Student: Which surface of the target, a Pseudomonas fimbrial protein, does this 69-residue minibinder cover? Here are the sequences.

Target: GGGIVGGKSINLNLDCGGTAEGLKSVKLQFDPSSGTGIDSKNVSLLKVTGGAEGVGIGLYNSSNTLVNLGANETIDGALVPTTEGETTTYTANLNLRAGYVANGAPIKAGPANGQLPFTLTYE

Starting binder: QRRKKARFQEDGMLEFAGEDIEEDLEGLSDEELLAKRAESSFIRLDENNEEIQARMQANLRRAIAEMKQ

Modelled complex:
Amino acid sequence: GGGIVGGKSINLNLDCGGTAEGLKSVKLQFDPSSGTGIDSKNVSLLKVTGGAEGVGIGLYNSSNTLVNLGANETIDGALVPTTEGETTTYTANLNLRAGYVANGAPIKAGPANGQLPFTLTYE
Amino acid sequence: QRRKKARFQEDGMLEFAGEDIEEDLEGLSDEELLAKRAESSFIRLDENNEEIQARMQANLRRAIAEMKQ
């Protein structure tokens, strides 16, 4: 059953000031090949190292959809306005959840480490 | 050469450190092992989040200042 899956939130909440007229987007893009790579069984997962088998690291977006790391999927940070009095400021929110995901191979215990480089682009 | 030039990029790294499951795991199914794995924290990710937030915020402030118009 689809019980609760452990994991950790990754919340990047950037104060963009009153600059939305100049700043139009904040985008997050991953480069797994420069890190621990893509899982051998599931192209959406980050490969782990250290000894564990049968799992990779999955990233879930704010809609609880697995980010496809092998497809180089970009995550958009929407600019959210907040108005207090006559002042409007913007926040860019990039909210993800990371957790271990079975890749279909037999699961073996062991350390399960990963590195996932990313680039944040402001336009 | 006519491409938009108002574009700023910052690089970073998400680091995940998952400890070994040190309990007696004999007889557990794959589903039970996954559940126990899911209970472990990403130790290094917890340490990274605040540093990543602070660095990216500072770099964003600088990028906005460079746009300035």

Tutor: It covers a long, largely hydrophobic stretch beside the target's last strand. The binder's own strand pairs with target residues Gly114 to Tyr122, its first helix sits by target Tyr100 and Ile107, and its second helix follows the target from Lys8 to Leu23. None of these binders has been made or assayed, so structures and outcomes alike are predictions. Each design is built from and compared with the template, meaning the best design so far.

Student: What happens with Glu10Arg, Leu60Met and Arg61Leu in the starting binder?

Tutor: Predicted binding is reduced. Binder Glu10 pairs with the backbone of target Leu120 and rests against Tyr122, whereas the arginine lies on target Pro117. Neighbouring backbone bonds change too, suggesting that the strand slips. Met60 loses target Leu14, and Leu61 picks up target Thr19. No single mutation can be blamed.

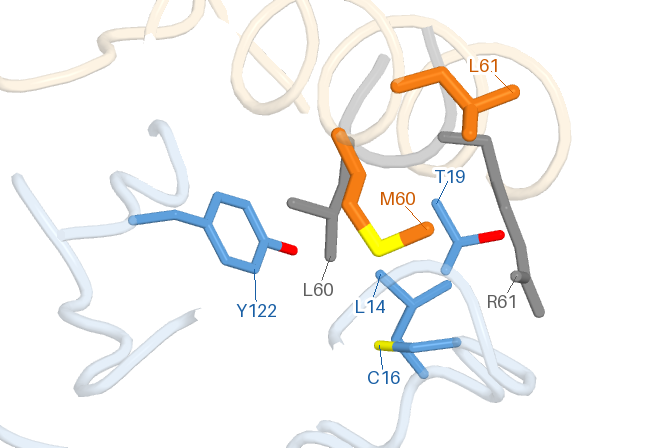
Leu60Met and Arg61Leu near target Leu14, Cys16, Thr19 and Tyr122, with the old binder overlaid on the new pose, old side chains gray, new ones orange and target residues blue. In every panel, a dashed line is a polar contact in that particular model; the text goes by what most predictions agree on, which may be fewer bonds.

Student: And Leu60Asn alone?

Tutor: That design ranks worse. The leucine nestles against target Leu14, Cys16 and Tyr122, and asparagine exchanges this packing for a hydrogen bond to the Cys16 backbone. The polar bond probably cannot repay the loss of hydrophobic burial.

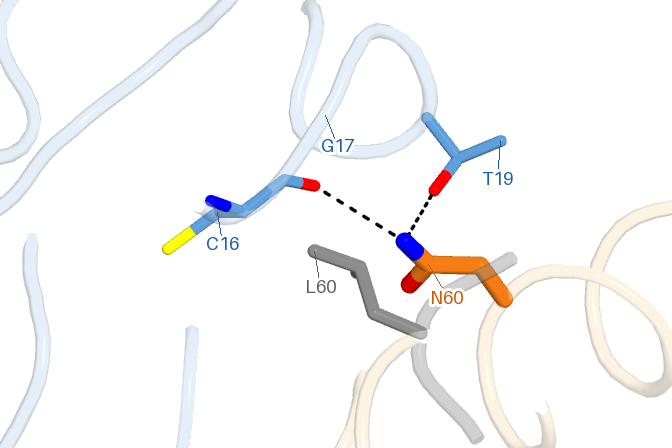
Leu60Asn beside target Cys16, Gly17 and Thr19, with the old binder overlaid.

Student: How about Glu10Trp, Leu33Phe and Arg61Ala?

Tutor: Predicted affinity is lower. Like arginine, tryptophan at binder position 10 loses the backbone bond to target Leu120, settling instead on Pro117 and Phe118. Phe33 keeps target Ile107 and adds Ala109, while Ala61 has no lasting contact. Binder Phe42 also lets go of target Ala98 to Tyr100. Disturbed strand pairing may again contribute.

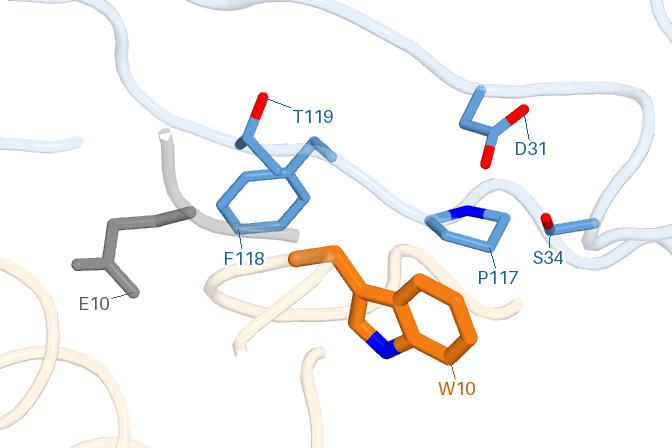
Glu10Trp near target Pro117, Phe118 and Thr119, with the old binder overlaid.

Student: What do Asp11Glu, Leu14Val and Leu25Glu do?

Tutor: Together they are predicted to be deleterious. Binder Val14 keeps its backbone bond and still meets target Phe118, but seems too short to pack against Ile10 and Leu116 as leucine does. Glu11 loses the hydrogen bond to target Thr119, and Glu25 finds no stable partner. Any of these could matter.

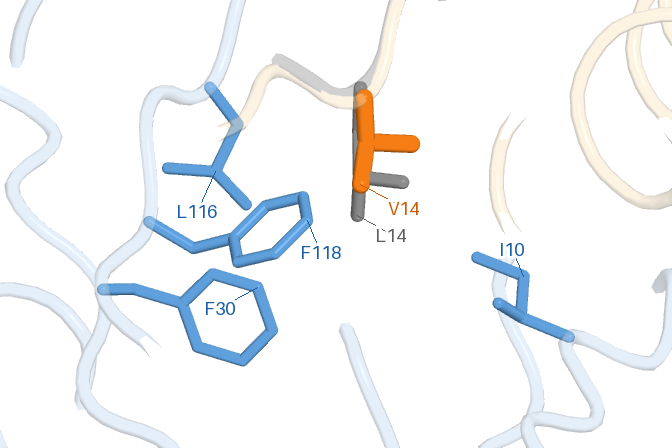
Leu14Val among target Ile10, Phe30, Leu116 and Phe118.

Student: Suppose the mutations are Phe42Leu, Leu45Lys and Ile64Gln.

Tutor: The design ranks worse. Leu42 retains target Ala98 to Tyr100 but lacks the ring's contacts with Lys8 and Ile57. Lys45 loses target Ile10 and only grazes Lys8, which carries the same charge. Gln64 replaces packing on target Cys16 with a hydrogen bond to its backbone. Each gives up nonpolar contact, a plausible shared cause.

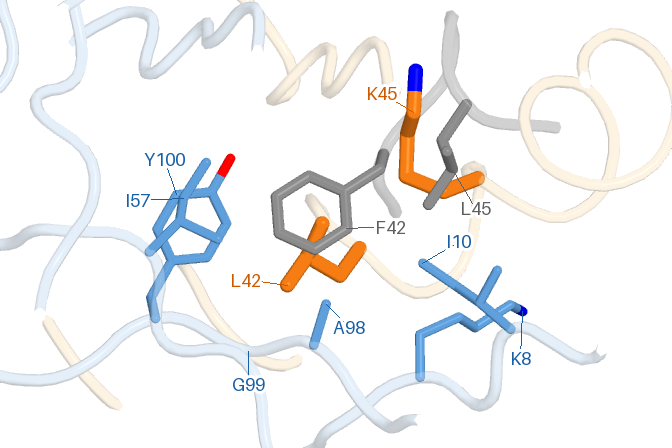
Phe42Leu and Leu45Lys near target Lys8, Ile10, Ile57 and Tyr100.

Student: What about Met56Ile?

Tutor: Predicted binding is essentially unchanged. Both side chains touch target Leu14 and Leu120. Isoleucine adds target Leu12, while binder Gln57 loses its packing on target Leu14. This patch appears to accept either hydrophobic shape, and the template keeps methionine.

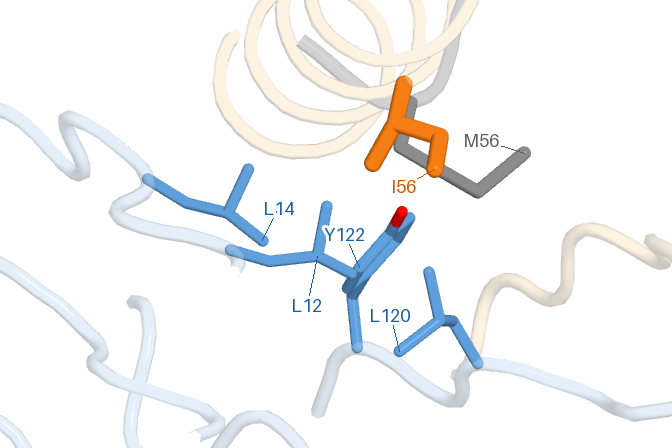
Met56Ile among target Leu12, Leu14, Leu120 and Tyr122.

Student: How does Leu34Ile fare?

Tutor: It is predicted to be deleterious. Isoleucine keeps the leucine's contact with target Tyr100 and adds Ala102 and Ile107, so the contacts do not explain the result.

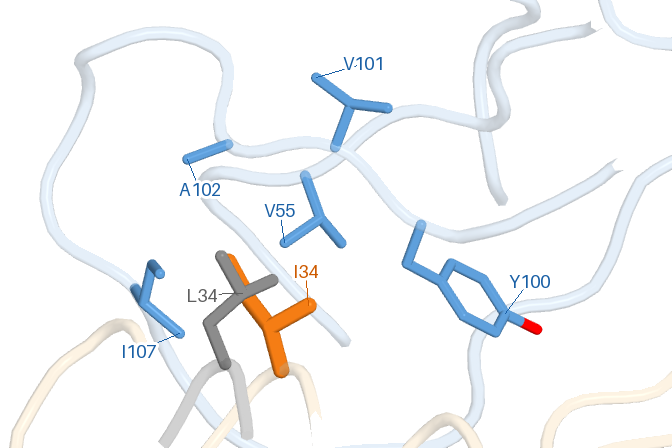
Leu34Ile near target Tyr100, Ala102 and Ile107.

Student: And Arg37Gly, in the same helix?

Tutor: Predicted affinity is lower. The arginine lies against target Tyr100 and Ala112 and hydrogen-bonds to the Gly110 backbone, whereas glycine scarcely reaches Tyr100. Binder Gly18 and Asp20 also lose their bonds to target Ala112 and Gly110, respectively. The likely costs are the missing side chain over Tyr100 and glycine's tendency to loosen a helix.

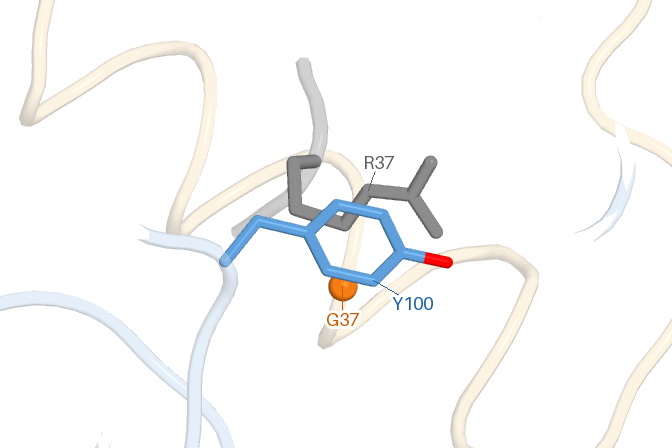
Arg37Gly beside target Tyr100, with the old binder overlaid.

Student: What comes of Phe16Tyr, Asp46Glu and Arg61Tyr?

Tutor: This combination ranks worse. Binder Phe16 occupies a hydrophobic pocket lined by target Leu46, Ile57 and Ala98. Tyrosine leaves Leu46 and bonds to the backbone of target Gly6, perhaps because its hydroxyl needs a polar partner. Glu46 makes no lasting contact, and Tyr61 gains a hydrogen bond to target Asp15. The shifted ring is a suspect, though its effect is not isolated.

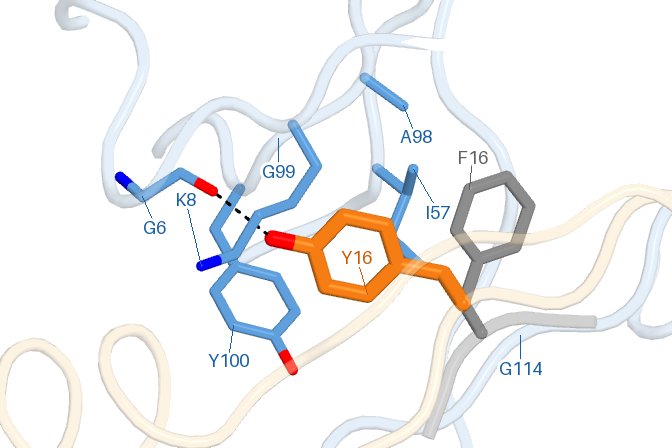
Phe16Tyr with target Gly6, Lys8, Ile57, Ala98 and Tyr100.

Student: What about Gln9Ala, Phe42Ile and Gln57Met?

Tutor: Predicted binding is greatly reduced. Ile42 holds none of the phenylalanine's contacts with target Lys8, Ile57 and Ala98 to Tyr100. Ala9 loses the hydrogen bond to target Thr121, and Met57 trades a bond to the backbone of target Asp15 for contact with Cys16. Weakening separate parts of the interface at once may explain the size of the drop.

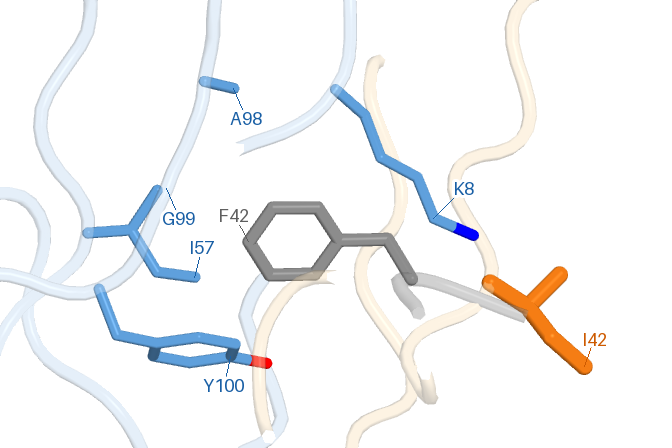
Phe42Ile with target Lys8, Ile57, Ala98, Gly99 and Tyr100.

Student: And Leu33Val, Ser41Asp and Leu60Ile?

Tutor: Predicted affinity is lower, with no clear explanation in the contacts. Val33 still meets target Ile107, and Ile60 still meets target Leu14, Cys16 and Tyr122. Asp41 loses only a glancing touch on target Lys8. Valine and isoleucine suit helices less well than leucine, which might play a part.

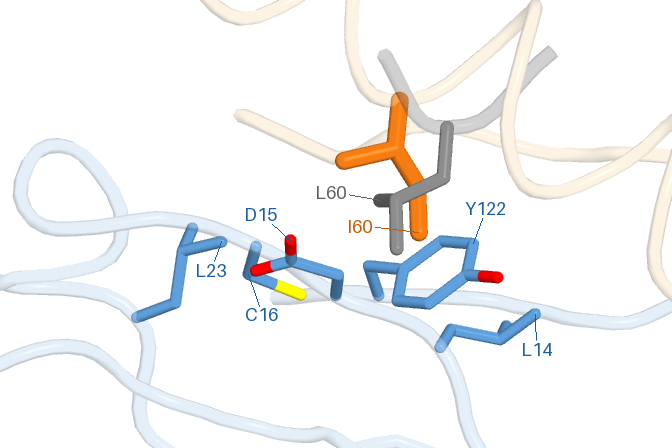
Leu60Ile near target Leu14, Cys16, Leu23 and Tyr122.

Student: How does a design with Arg7Met, Glu10Asn and Phe16Asp compare?

Tutor: It ranks far worse, and the binder cannot be placed reliably on the target. In the template, Arg7 forms a salt bridge with target Glu123, Glu10 pairs with target Leu120, and Phe16 fills its pocket. Burying a charged aspartate there should be costly, but that is an inference, since the new contacts are unknown.

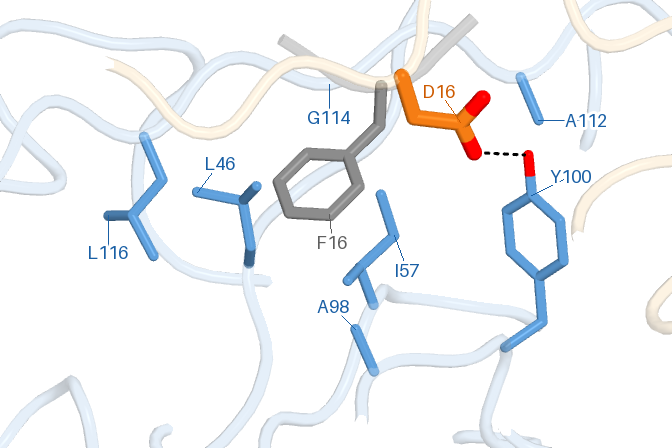
Phe16Asp with target Leu46, Ile57, Ala98 and Leu116.

Student: What of Gly12Ala, Glu15Gln and Phe16Gln?

Tutor: They are predicted to be strongly deleterious, again leaving the binder's position uncertain. The template's Gly12 pairs with the backbone of target Phe118, while its Glu15 hardly meets the target. Replacing the Phe16 ring with a polar amide seems the likeliest problem, although the other mutations may contribute.

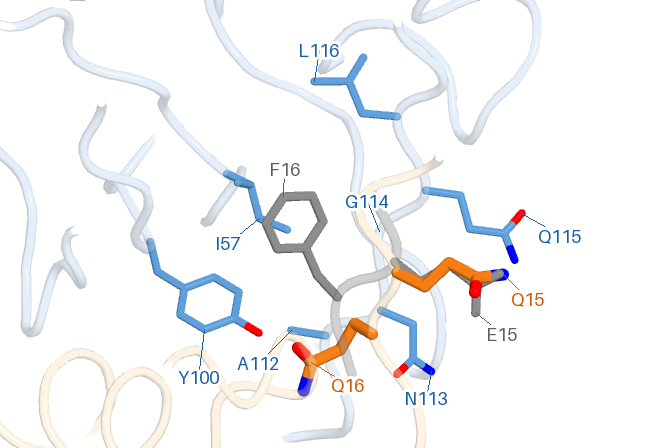
Phe16Gln and Glu15Gln with target Ile57, Tyr100, Gly114 and Gln115.

Student: What does Asp20His do by itself?

Tutor: Predicted binding is reduced. In this binder loop, aspartate hydrogen-bonds to the backbone of target Gly110 and lies against Gly110 and Pro111. Histidine only brushes target Ala109 and Gly110, and binder Leu34 loses target Tyr100. The bulkier ring probably fits less well here, and it brings no compensating contact.

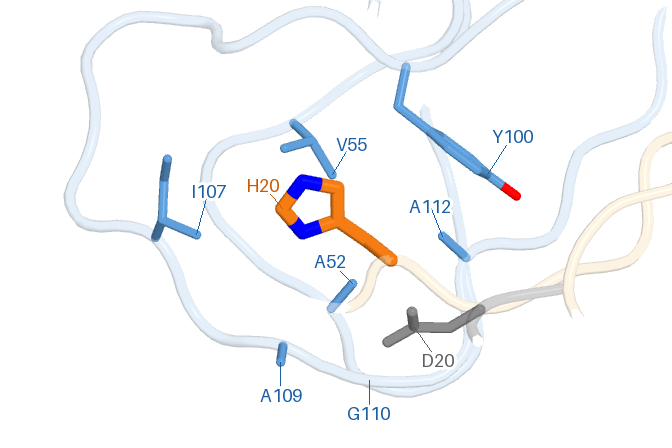
Asp20His near target Tyr100, Ala109 and Gly110, with the old binder overlaid.

Student: And Asn49Met?

Tutor: Predicted binding is improved. In the binder's second helix, asparagine hydrogen-bonds to the backbone of target Ser9, whereas methionine lies across target Ile10 and Leu12. Binder Leu34 also gains target Ala102. Covering hydrophobic side chains is probably worth more than a hydrogen bond that water can also supply. This design becomes the template.

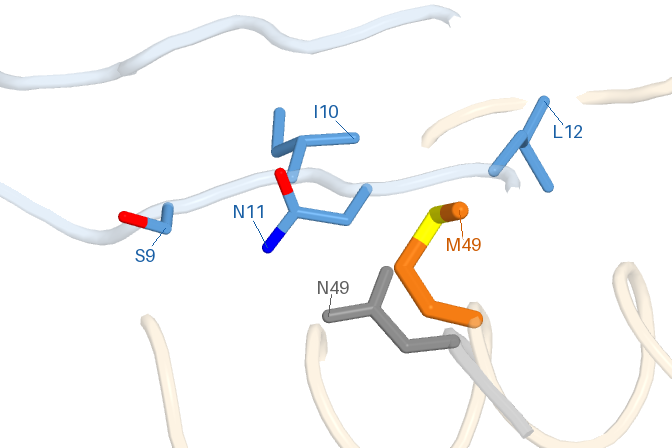
Asn49Met beside target Ser9, Ile10, Asn11 and Leu12.

Student: With Met49 in place, what does Lys68Arg do?

Tutor: It is predicted to be about neutral. Lysine touches target Thr19, while arginine forms a salt bridge with target Glu21. A charge pair at the binder's tip is probably exposed to water and worth little. The template keeps lysine.

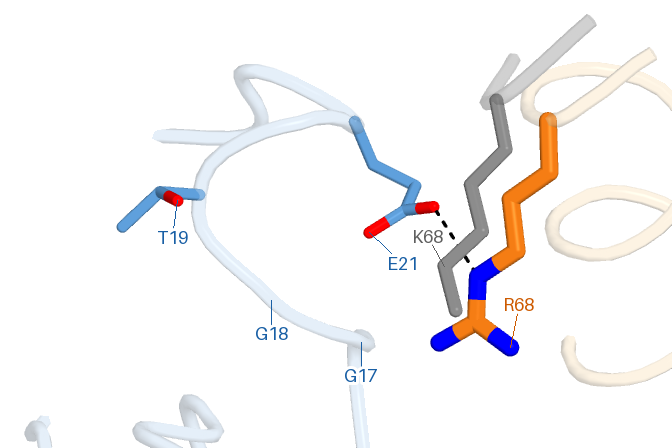
Lys68Arg near target Gly17, Gly18, Thr19 and Glu21.

Student: How about Gly12Glu, Met13Lys and Arg37Ile?

Tutor: Predicted affinity is much higher. Glu12 keeps the backbone bond to target Phe118 and now packs against that residue too. Lys13 touches target Gln115 and Pro117, just as methionine does. Ile37 keeps target Tyr100 and exchanges the arginine's contacts with Gly110 and Ala112 for Val55 and Ala109, while binder Leu34 gains target Val5.

Binder Gly18 and Asp20 lose the same hydrogen bonds as with Arg37Gly, so those bonds seem dispensable in this setting. Unlike glycine, isoleucine offers a nonpolar surface to the patch around target Tyr100. That may help, but the credit belongs to the three mutations together, and all enter the template.

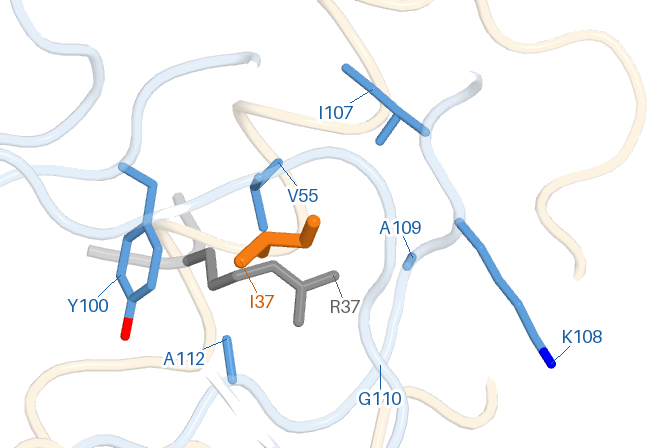
Arg37Ile among target Val55, Tyr100, Ala109 and Gly110.

Student: What happens with Leu25Asp?

Tutor: The design ranks worse. Leucine only skims target Ala109, while aspartate packs against it and bonds to its backbone. However, binder Ile21 loses that same alanine, binder Ala38 shifts from target Val5 to Gly6, and binder Gln57 loses target Leu14. The new bond may come at the expense of better packing elsewhere.

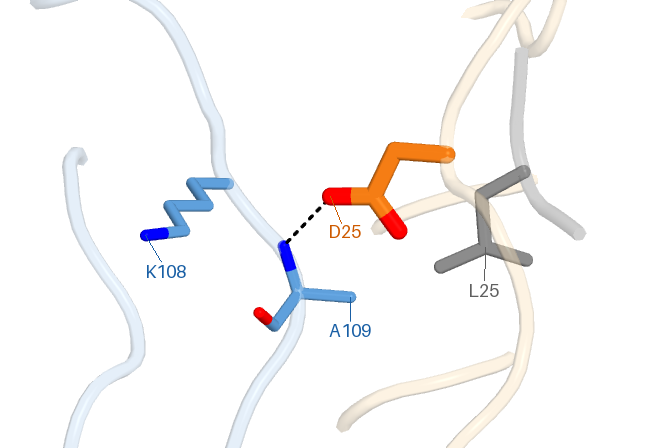
Leu25Asp beside target Lys108 and Ala109.

Student: And Lys13Trp, Phe16Tyr and Gln57Arg?

Tutor: Predicted binding is sharply reduced, with no trustworthy bound arrangement. In the template, Lys13 rests on target Gln115 and Pro117, Phe16 fills the hydrophobic pocket, and Gln57 bonds to the backbone of target Asp15. Every replacement of Phe16 adds polarity and appears in a design that ranks worse, which suggests a sensitive pocket, though none is made alone.

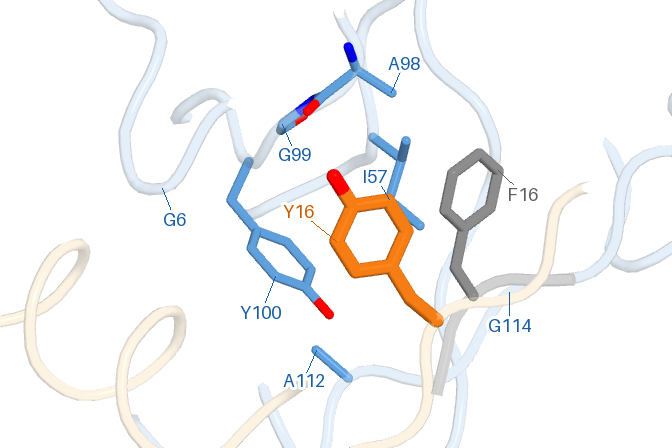
Phe16Tyr with target Gly6, Ile57, Ala98, Tyr100 and Gly114.

Student: Which design is best overall?

Tutor: The one carrying Gly12Glu, Met13Lys, Arg37Ile and Asn49Met. It ranks far better than the starting binder, and its interface is predicted with confidence.

Final binder: QRRKKARFQEDEKLEFAGEDIEEDLEGLSDEELLAKIAESSFIRLDENMEEIQARMQANLRRAIAEMKQ

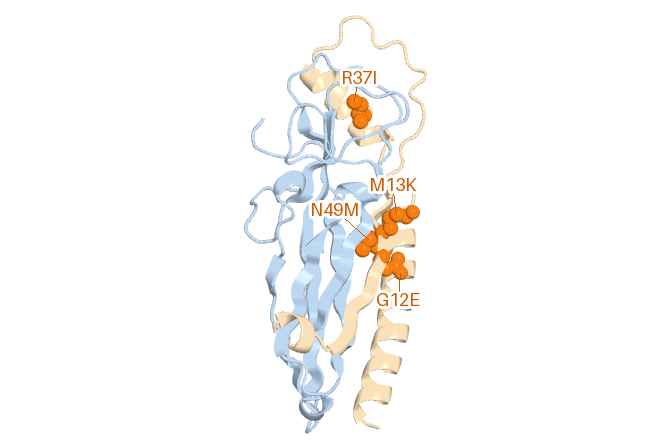
The whole final complex, with the target pale blue, the binder pale orange and the side chains that differ from the start as orange spheres.

Student: So what does this target want from a binder?

Tutor: The predictions favor a strand that pairs with target Gly114 to Tyr122 through the backbones of binder residues 8, 10, 12, 14 and 16. From that strand, binder Leu14 reaches target Ile10, Leu116 and Phe118, and binder Phe16 fills the pocket at target Leu46, Ile57 and Ala98. The polar binder residues Gln9 and Asp11 bond to the target's threonines.

Around the strand, they favor hydrophobic cover. That means phenylalanine at binder position 42 over target Ala98 to Tyr100, methionine at 49 over target Ile10 and Leu12, methionine or isoleucine at 56, and leucine at 34 and 60. Isoleucine at 37 is favored in company with Glu12 and Lys13.

They disfavor polar groups at binder positions 16 and 60, glycine at 37, histidine at 20 and acidic residues at 25. Arginine or tryptophan at 10 and smaller side chains at 14 or 42 also look unfavorable, although, as at 16, the evidence comes only from combined mutations. Above all, the predictions favor keeping hydrophobic packing over trading it for a new hydrogen bond.